A proline sits in a loop of our target, and aromatic side chains of the starting binder gather around it. The target is a bacterial HicB-like antitoxin domain-containing protein, or possibly one domain of it, and the binder is a 91-residue minibinder.

Target sequence: MKTFGRIYRAIVEPDDPKGFVAILPAIPGLVAHGDSEETAVGLLRELLRNRLVQLEGAGQSLPEDNIQIVWDEEDEEAGAKLITVEV

Starting binder: MYYILIRRLRNGSYRVIVWIPDRDNPYNYNYIGILIDKDGELRQYSEYIVDVEEVDDGYWVTLDLDGDDVYDRIFIRVDDGDVTVEVRLNR

Folding the sequences together gives this model.
């Protein structure tokens, strides 16, 4: 399994009406769904790995996670978590 | 090309994310994250946002993505538990 040695932040939050979604703010459109937080995060990690492989194969630089993410009590009240994903 | 993600959360709030490509490098994106609470009120603030104007059916959000006084705008429409987004790039 190829590793990149990179860490990205992910938002993990409850989906309506059930399940969970995981979102990677640093990369547009990288979103995964699962029946549990762990499943959604696991799928997101695989999408991330695939995107990085694709970019590297195309000779593109790999995106950094240096974006600003605003986080406050409303996120916490919605059940959202900000976590890290390593690839 | 910009990307938009609108998600309704279990508590009735909405997560609104807009990714707007950097003017100088279109493979880099600016992340604009906004939370609309269950009452329709805009609750989060990104440093890119320099103005928010509430109107009858939503919010005009003015963005300074690169500090050059040329502003981009988004309109977030909030209508009876429905949220949509329109992006107006000044480019």
């Amino acid at each position: 399994m190829k590793t990149f040695g990179r860490i990205y932040r992910a938002i993990v939050e409850p989906d309506d009406p059930k399940g969970f979604v995981a979102i990677l703010p640093a990369i547009p459109g990288l979103v995964a769904h699962g029946d549990s937080e762990e499943t959604a995060v696991g799928l997101l990690r695989e999408l991330l790995r695939n995107r990085l492989v694709q970019l590297e194969g195309a000779g593109q630089s790999l995106p950094e996670d240096n974006i600003q993410i605003v986080w406050d009590e409303e996120d916490e009240e919605a059940g959202a978590k900000l976590i890290t994903v390593e690839v | 090309m910009y990307y938009i993600l609108i998600r309704r959360l279990r508590n009735g709030s909405y997560r609104v994310i807009v990714w707007i490509p950097d003017r100088d490098n279109p493979y880099n994106y600016n992340y604009i994250g906004i939370l609309i609470d269950k009452d329709g009120e805009l609750r989060q603030y990104s440093e890119y946002i320099v103005d928010v104007e509430e109107v009858d059916d939503g919010y005009w959000v003015t963005l300074d993505l690169d500090g050059d006084d040329v502003y981009d705008r988004i309109f977030i429409r909030v209508d009876d538990g429905d949220v949509t987004v329109e992006v107006r790039l000044n480019r």

Every structure here is predicted, and every binding outcome is inferred from those predictions, with nothing measured. Each step makes replacements in the parent, the best binder so far.

## Step 1: Positions 30 and 37

With histidine in place of Asn30 and threonine in place of Asp37, the modelled interaction gets stronger. On the binder's third strand, Asp37 sits close to the like charge of target Glu74, whereas neutral threonine rests against it. Neither residue at position 30 holds a steady contact, so relief of repulsion is plausible, though the replacements are not tested separately. Both carry forward.

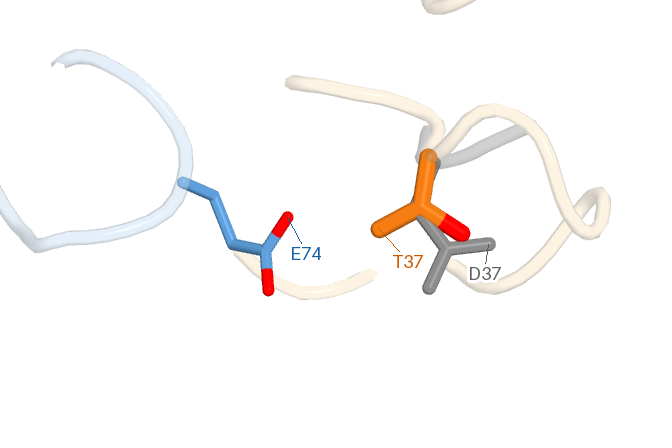
Threonine in place of Asp37 beside target Glu74, with the old side chain gray, the new one orange and the target blue. Dashes in these pictures mark polar contacts in a single prediction; a bond that most other predictions lack is treated as absent in the text.

## Step 2: Positions 8 and 11

Histidine in place of Arg8 and phenylalanine in place of Asn11 make the modelled interaction far weaker. In the parent, Arg8 forms a salt bridge with target Asp16, while the loop residue Asn11 touches target Ala78 and hydrogen-bonds to the Glu77 backbone. The variant cannot be placed reliably on the target, so its contacts are unknown.

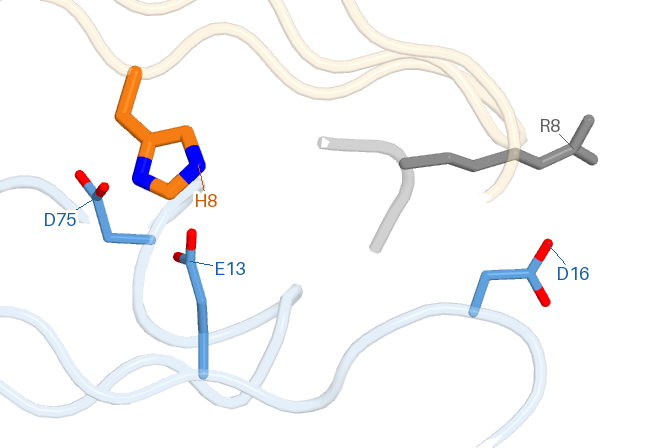
Histidine in place of Arg8, laid onto the parent's pose near target Glu13, Asp16 and Asp75.

## Step 3: Positions 31 and 47

Asparagine goes in place of Tyr31 and isoleucine in place of Glu47, and the modelled interaction weakens. Asn31 keeps the tyrosine's contacts with target Pro25 and Ile67 and adds hydrogen bonds to Asn66 and Gln68. Ile47 only grazes target Gln68, which the glutamate lies against. The new bonds may not repay the loss of an aromatic ring, but either replacement could be responsible.

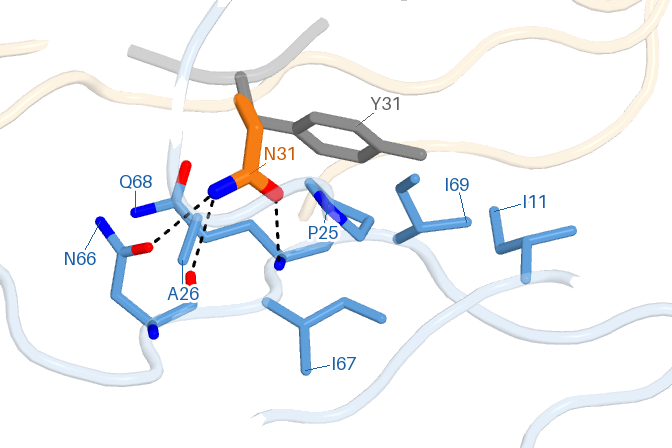
Asparagine in place of Tyr31 among target Pro25, Asn66, Ile67 and Gln68.

## Step 4: Position 13

Aspartate in place of Ser13 leaves the modelled interaction much weaker. This second-strand serine merely brushes target Ala78, but aspartate brings a negative charge close to Glu74. Repulsion is the likely cost.

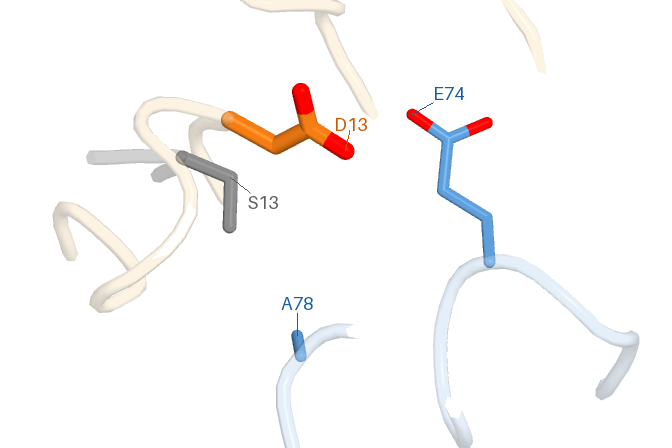
Aspartate in place of Ser13 near target Glu74 and Ala78.

## Step 5: Position 29

With isoleucine in place of Tyr29, the modelled interaction hardly changes. Both side chains lean on target Pro28, suggesting that a nonpolar surface suffices here without a ring. The parent keeps its tyrosine.

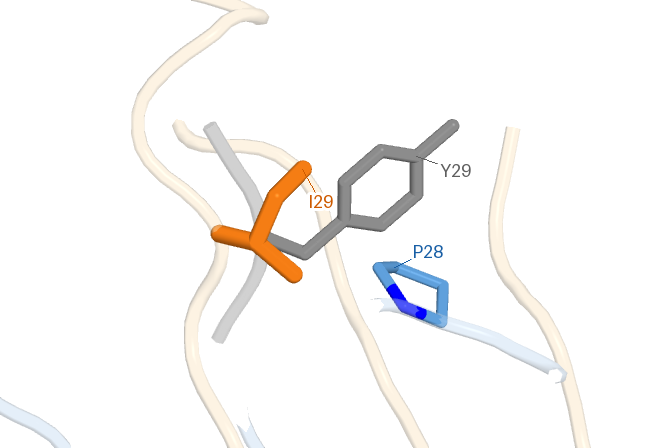
Isoleucine in place of Tyr29 beside target Pro28.

## Step 6: Position 8

Histidine in place of Arg8, now alone, leaves the modelled interaction about the same. The contacts with target Asp16 disappear, while the binder's Arg7 gains a possibly compensating salt bridge to target Glu13. This points to Phe11, alone or combined with histidine, as the trouble in step 2. The parent stays.

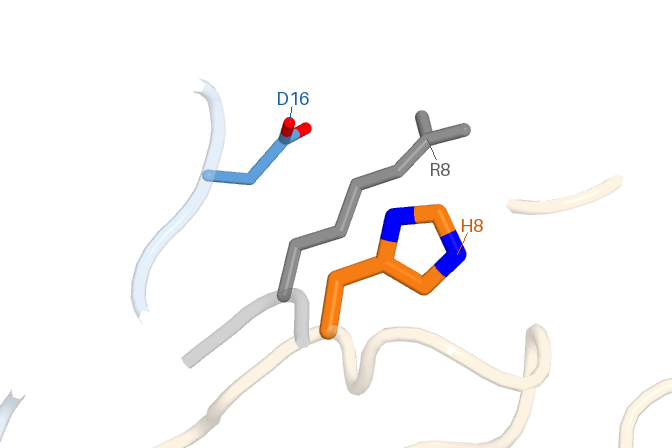
Histidine in place of Arg8 near target Asp16.

## Step 7: Positions 8 and 43

Lysine in place of Arg8 and leucine in place of Arg43 make little difference to the modelled interaction. Despite its positive charge, lysine loses hold of target Asp16, while leucine touches target Glu74 as the arginine does. Neither replacement is kept.

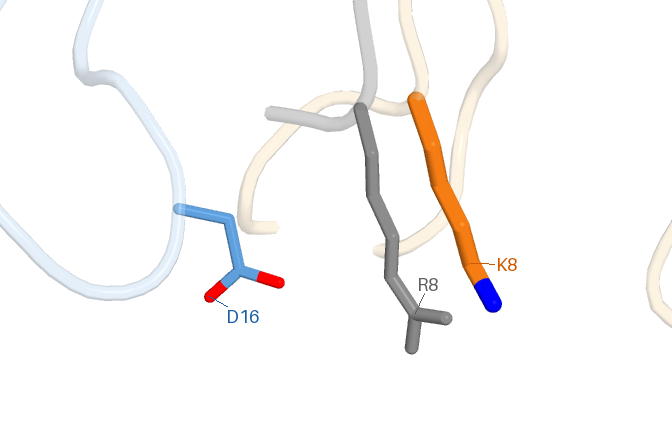
Lysine in place of Arg8 near target Asp16.

## Step 8: Position 7

Histidine in place of Arg7 strengthens the modelled interaction. This first-strand arginine forms a salt bridge with target Asp15. Histidine instead hydrogen-bonds to both Glu13 and Asp15 and nestles against them and Val21, so a compact polar ring seems to fit better than a long charged chain. This becomes the parent.

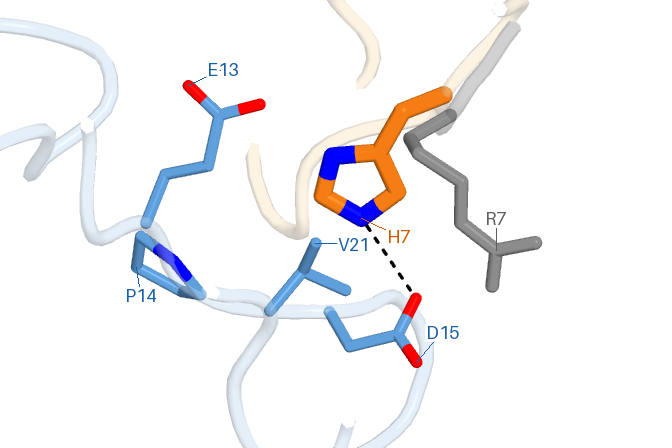
Histidine in place of Arg7 among target Glu13, Pro14, Asp15 and Val21.

## Step 9: Positions 44 and 47

With alanine in place of Gln44 and aspartate in place of Glu47, the modelled interaction holds level. Alanine gives up hydrogen bonds to target Asp72 and Asp75, which appear dispensable, and position 47 keeps its backbone hydrogen bond to target Gln68. The parent is unchanged.

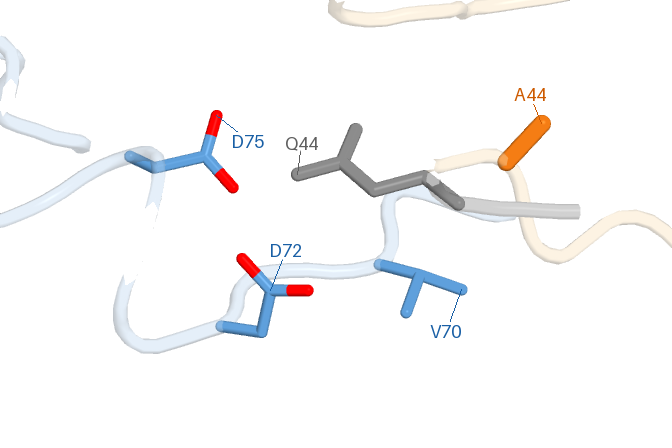
Alanine in place of Gln44 near target Val70, Asp72 and Asp75.

## Step 10: Positions 10 and 35

Glutamate in place of Arg10 and histidine in place of Leu35 give a weaker modelled interaction. From its loop, Arg10 hydrogen-bonds to the target backbone at Pro14, Asp15 and Gly19. Glutamate only rests on Pro14, and its charge may suit this acidic stretch poorly. However, His35 also loses the leucine's contact with target Asp75, so the cause is unresolved.

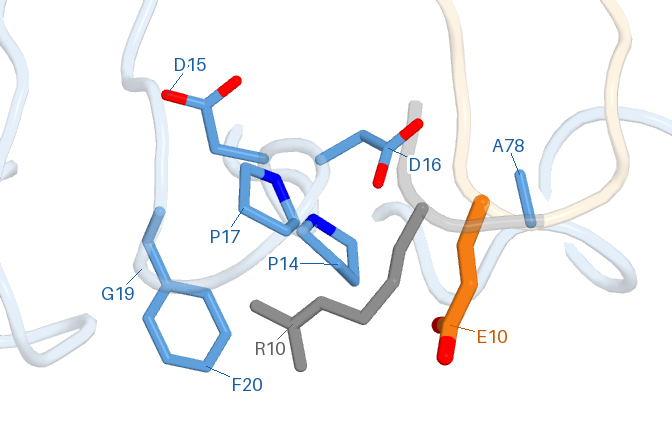
Glutamate in place of Arg10 near target Pro14, Asp15, Asp16 and Gly19.

## Step 11: Positions 9 and 10

With arginine in place of Leu9 and tyrosine in place of Arg10, the modelled interaction gets weaker. Where leucine simply touches target Glu13, Arg9 forms salt bridges with Glu13 and Asp75. Tyr10, though, loses the hydrogen bonds to the target backbone and only skims the surface. Its bulky ring may fit poorly enough to outweigh the new charge pairs.

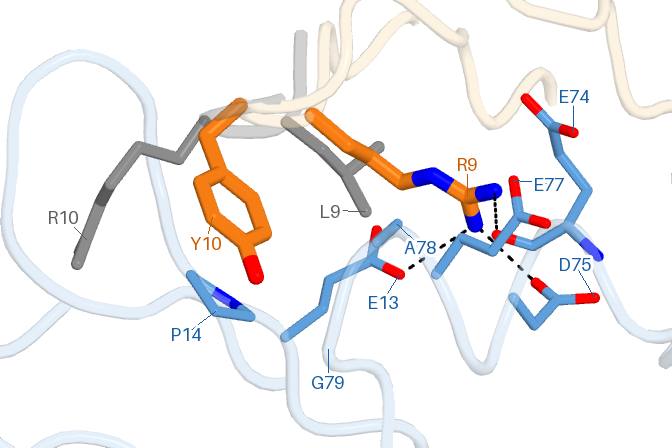
Arginine in place of Leu9 and tyrosine in place of Arg10 near target Glu13, Pro14, Asp75 and Ala78.

## Step 12: Positions 3 and 45

Isoleucine in place of Tyr3 and lysine in place of Tyr45 make the modelled interaction stronger. Isoleucine preserves the contact with target Pro28. In a binder loop, Tyr45 scarcely reaches target Val70, whereas Lys45 makes a backbone-to-backbone hydrogen bond with it and salt bridges to Asp72 and Asp75. That closer fit may help, though neither replacement is isolated. Both join the parent.

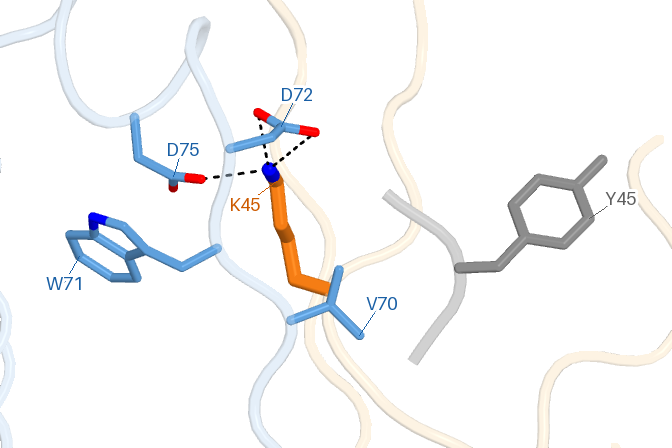
Lysine in place of Tyr45 near target Val70, Asp72 and Asp75, with the old binder laid onto the new pose.

## Step 13: Positions 44 and 45

Isoleucine goes in place of Gln44 and leucine in place of Lys45, and the modelled interaction stays much the same. Position 44 remains peripheral. Leu45 loses the salt bridges but keeps the backbone bond to target Val70, suggesting that this bond matters more than the charge. The parent stands.

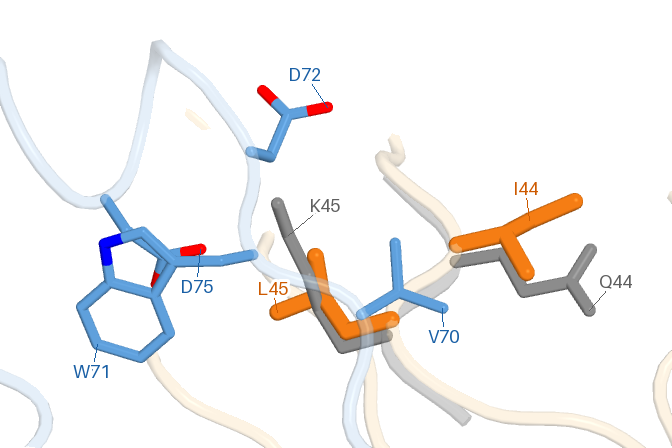
Isoleucine in place of Gln44 and leucine in place of Lys45 near target Val70, Asp72 and Asp75.

## Step 14: Positions 8 and 10

Histidine in place of Arg8 and alanine in place of Arg10 leave the modelled interaction essentially unchanged. This time His8 hydrogen-bonds to target Asp16, and Ala10 retains the backbone bond to target Pro14. Losing the Arg10 side chain therefore seems insufficient to explain steps 10 and 11. Neither replacement carries forward.

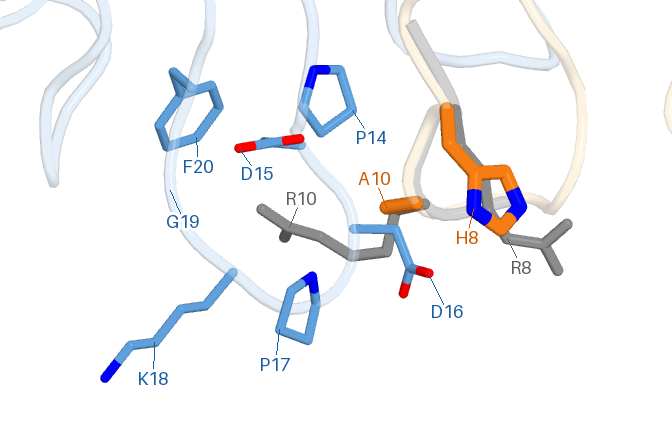
Histidine in place of Arg8 and alanine in place of Arg10 along target Pro14 through Phe20.

## Step 15: Position 47

Leucine in place of Glu47 has no clear effect on the modelled interaction. Both residues lie against target Gln68, so this loop contact apparently needs no charge. The parent retains glutamate.

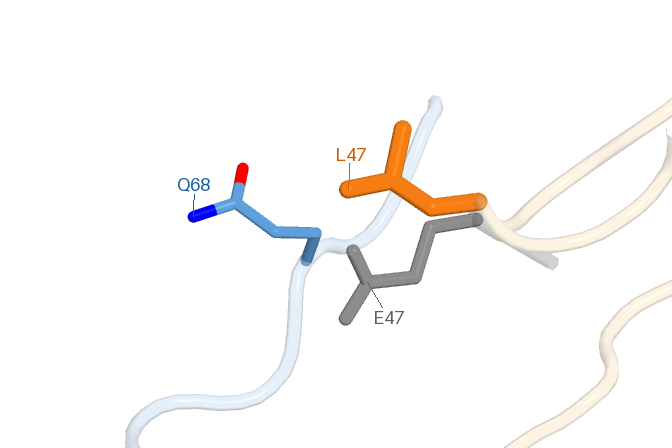
Leucine in place of Glu47 beside target Gln68.

## Step 16: Positions 19 and 45

With tyrosine in place of both Trp19 and Lys45, the modelled interaction weakens. Tyr19 still hydrogen-bonds to the target's Pro25 backbone and touches Pro28, but its smaller ring loses Ile23 and Gly29. Tyr45 gives up the bond to target Val70 along with the salt bridges. Either loss could matter.

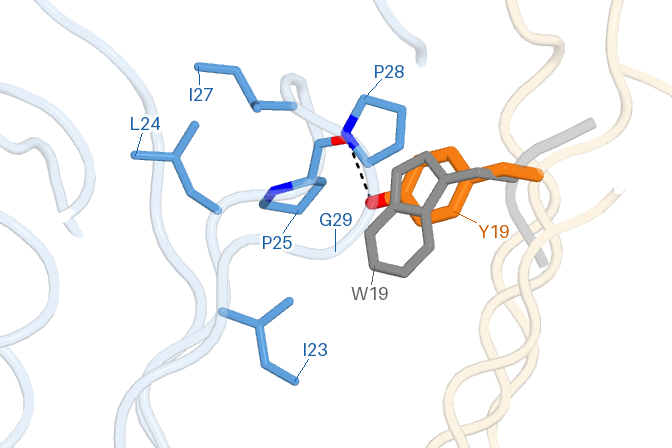
Tyrosine in place of Trp19 among target Ile23, Pro25, Pro28 and Gly29.

## Step 17: Positions 15 and 46

Glutamate in place of Arg15 and lysine in place of Ser46 produce a far weaker modelled interaction. From the second strand, Arg15 forms salt bridges with target Glu13 and Asp75, and glutamate confronts both with their own charge. That repulsion probably overwhelms the salt bridge to Asp75 that Lys46 adds where serine hardly meets the target.

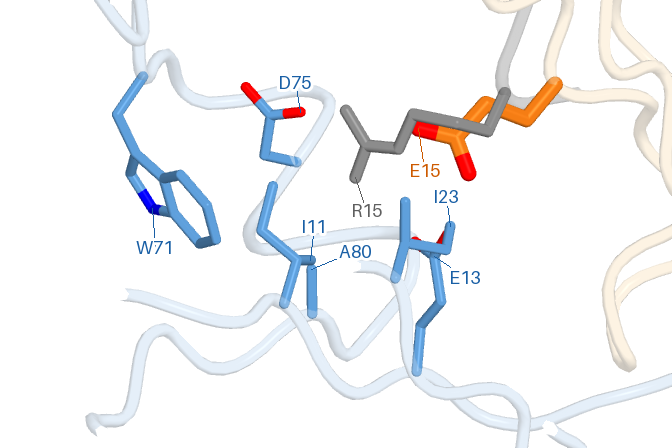
Glutamate in place of Arg15 near target Ile11, Glu13 and Asp75.

## What this target wants

The best design is the one from step 12, with a modelled interaction far stronger than at the start. Its new residues are Ile3, His7, His30, Thr37 and Lys45.

Final binder: MYIILIHRLRNGSYRVIVWIPDRDNPYNYHYIGILITKDGELRQKSEYIVDVEEVDDGYWVTLDLDGDDVYDRIFIRVDDGDVTVEVRLNR

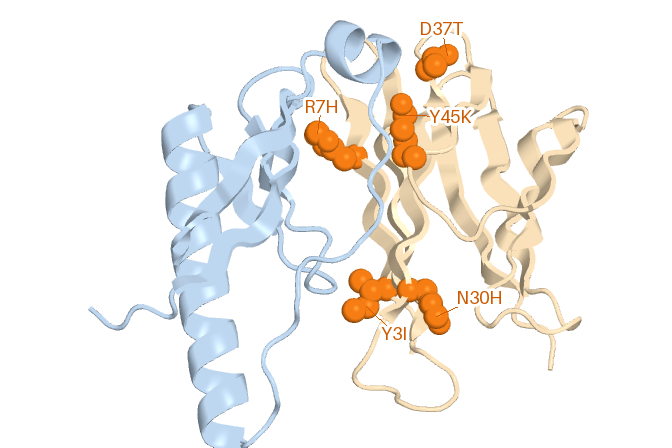
The final complex, with the target pale blue, the binder pale orange and side chains that differ from the start as orange spheres.

Facing the target's acidic surface, the predictions favor histidine at binder position 7, arginine at 15 and neutral residues at 13 and 37. They also favor backbone hydrogen bonds from position 45 to target Val70, which lysine or leucine supports, and accept arginine or alanine at position 10 beside target Pro14.

The target's nonpolar patch around Ile23, Pro25 and Pro28 is covered by binder Leu5, Ile17, Trp19 and Tyr31. The favored designs keep those large rings, while isoleucine serves at positions 3 and 29.

Above all, the predictions favor keeping acidic side chains away from binder positions 13 and 15, and probably 10 and 37. More tentatively, since the evidence comes from paired replacements, they favor avoiding bulky aromatics at loop positions 10, 11 and 45.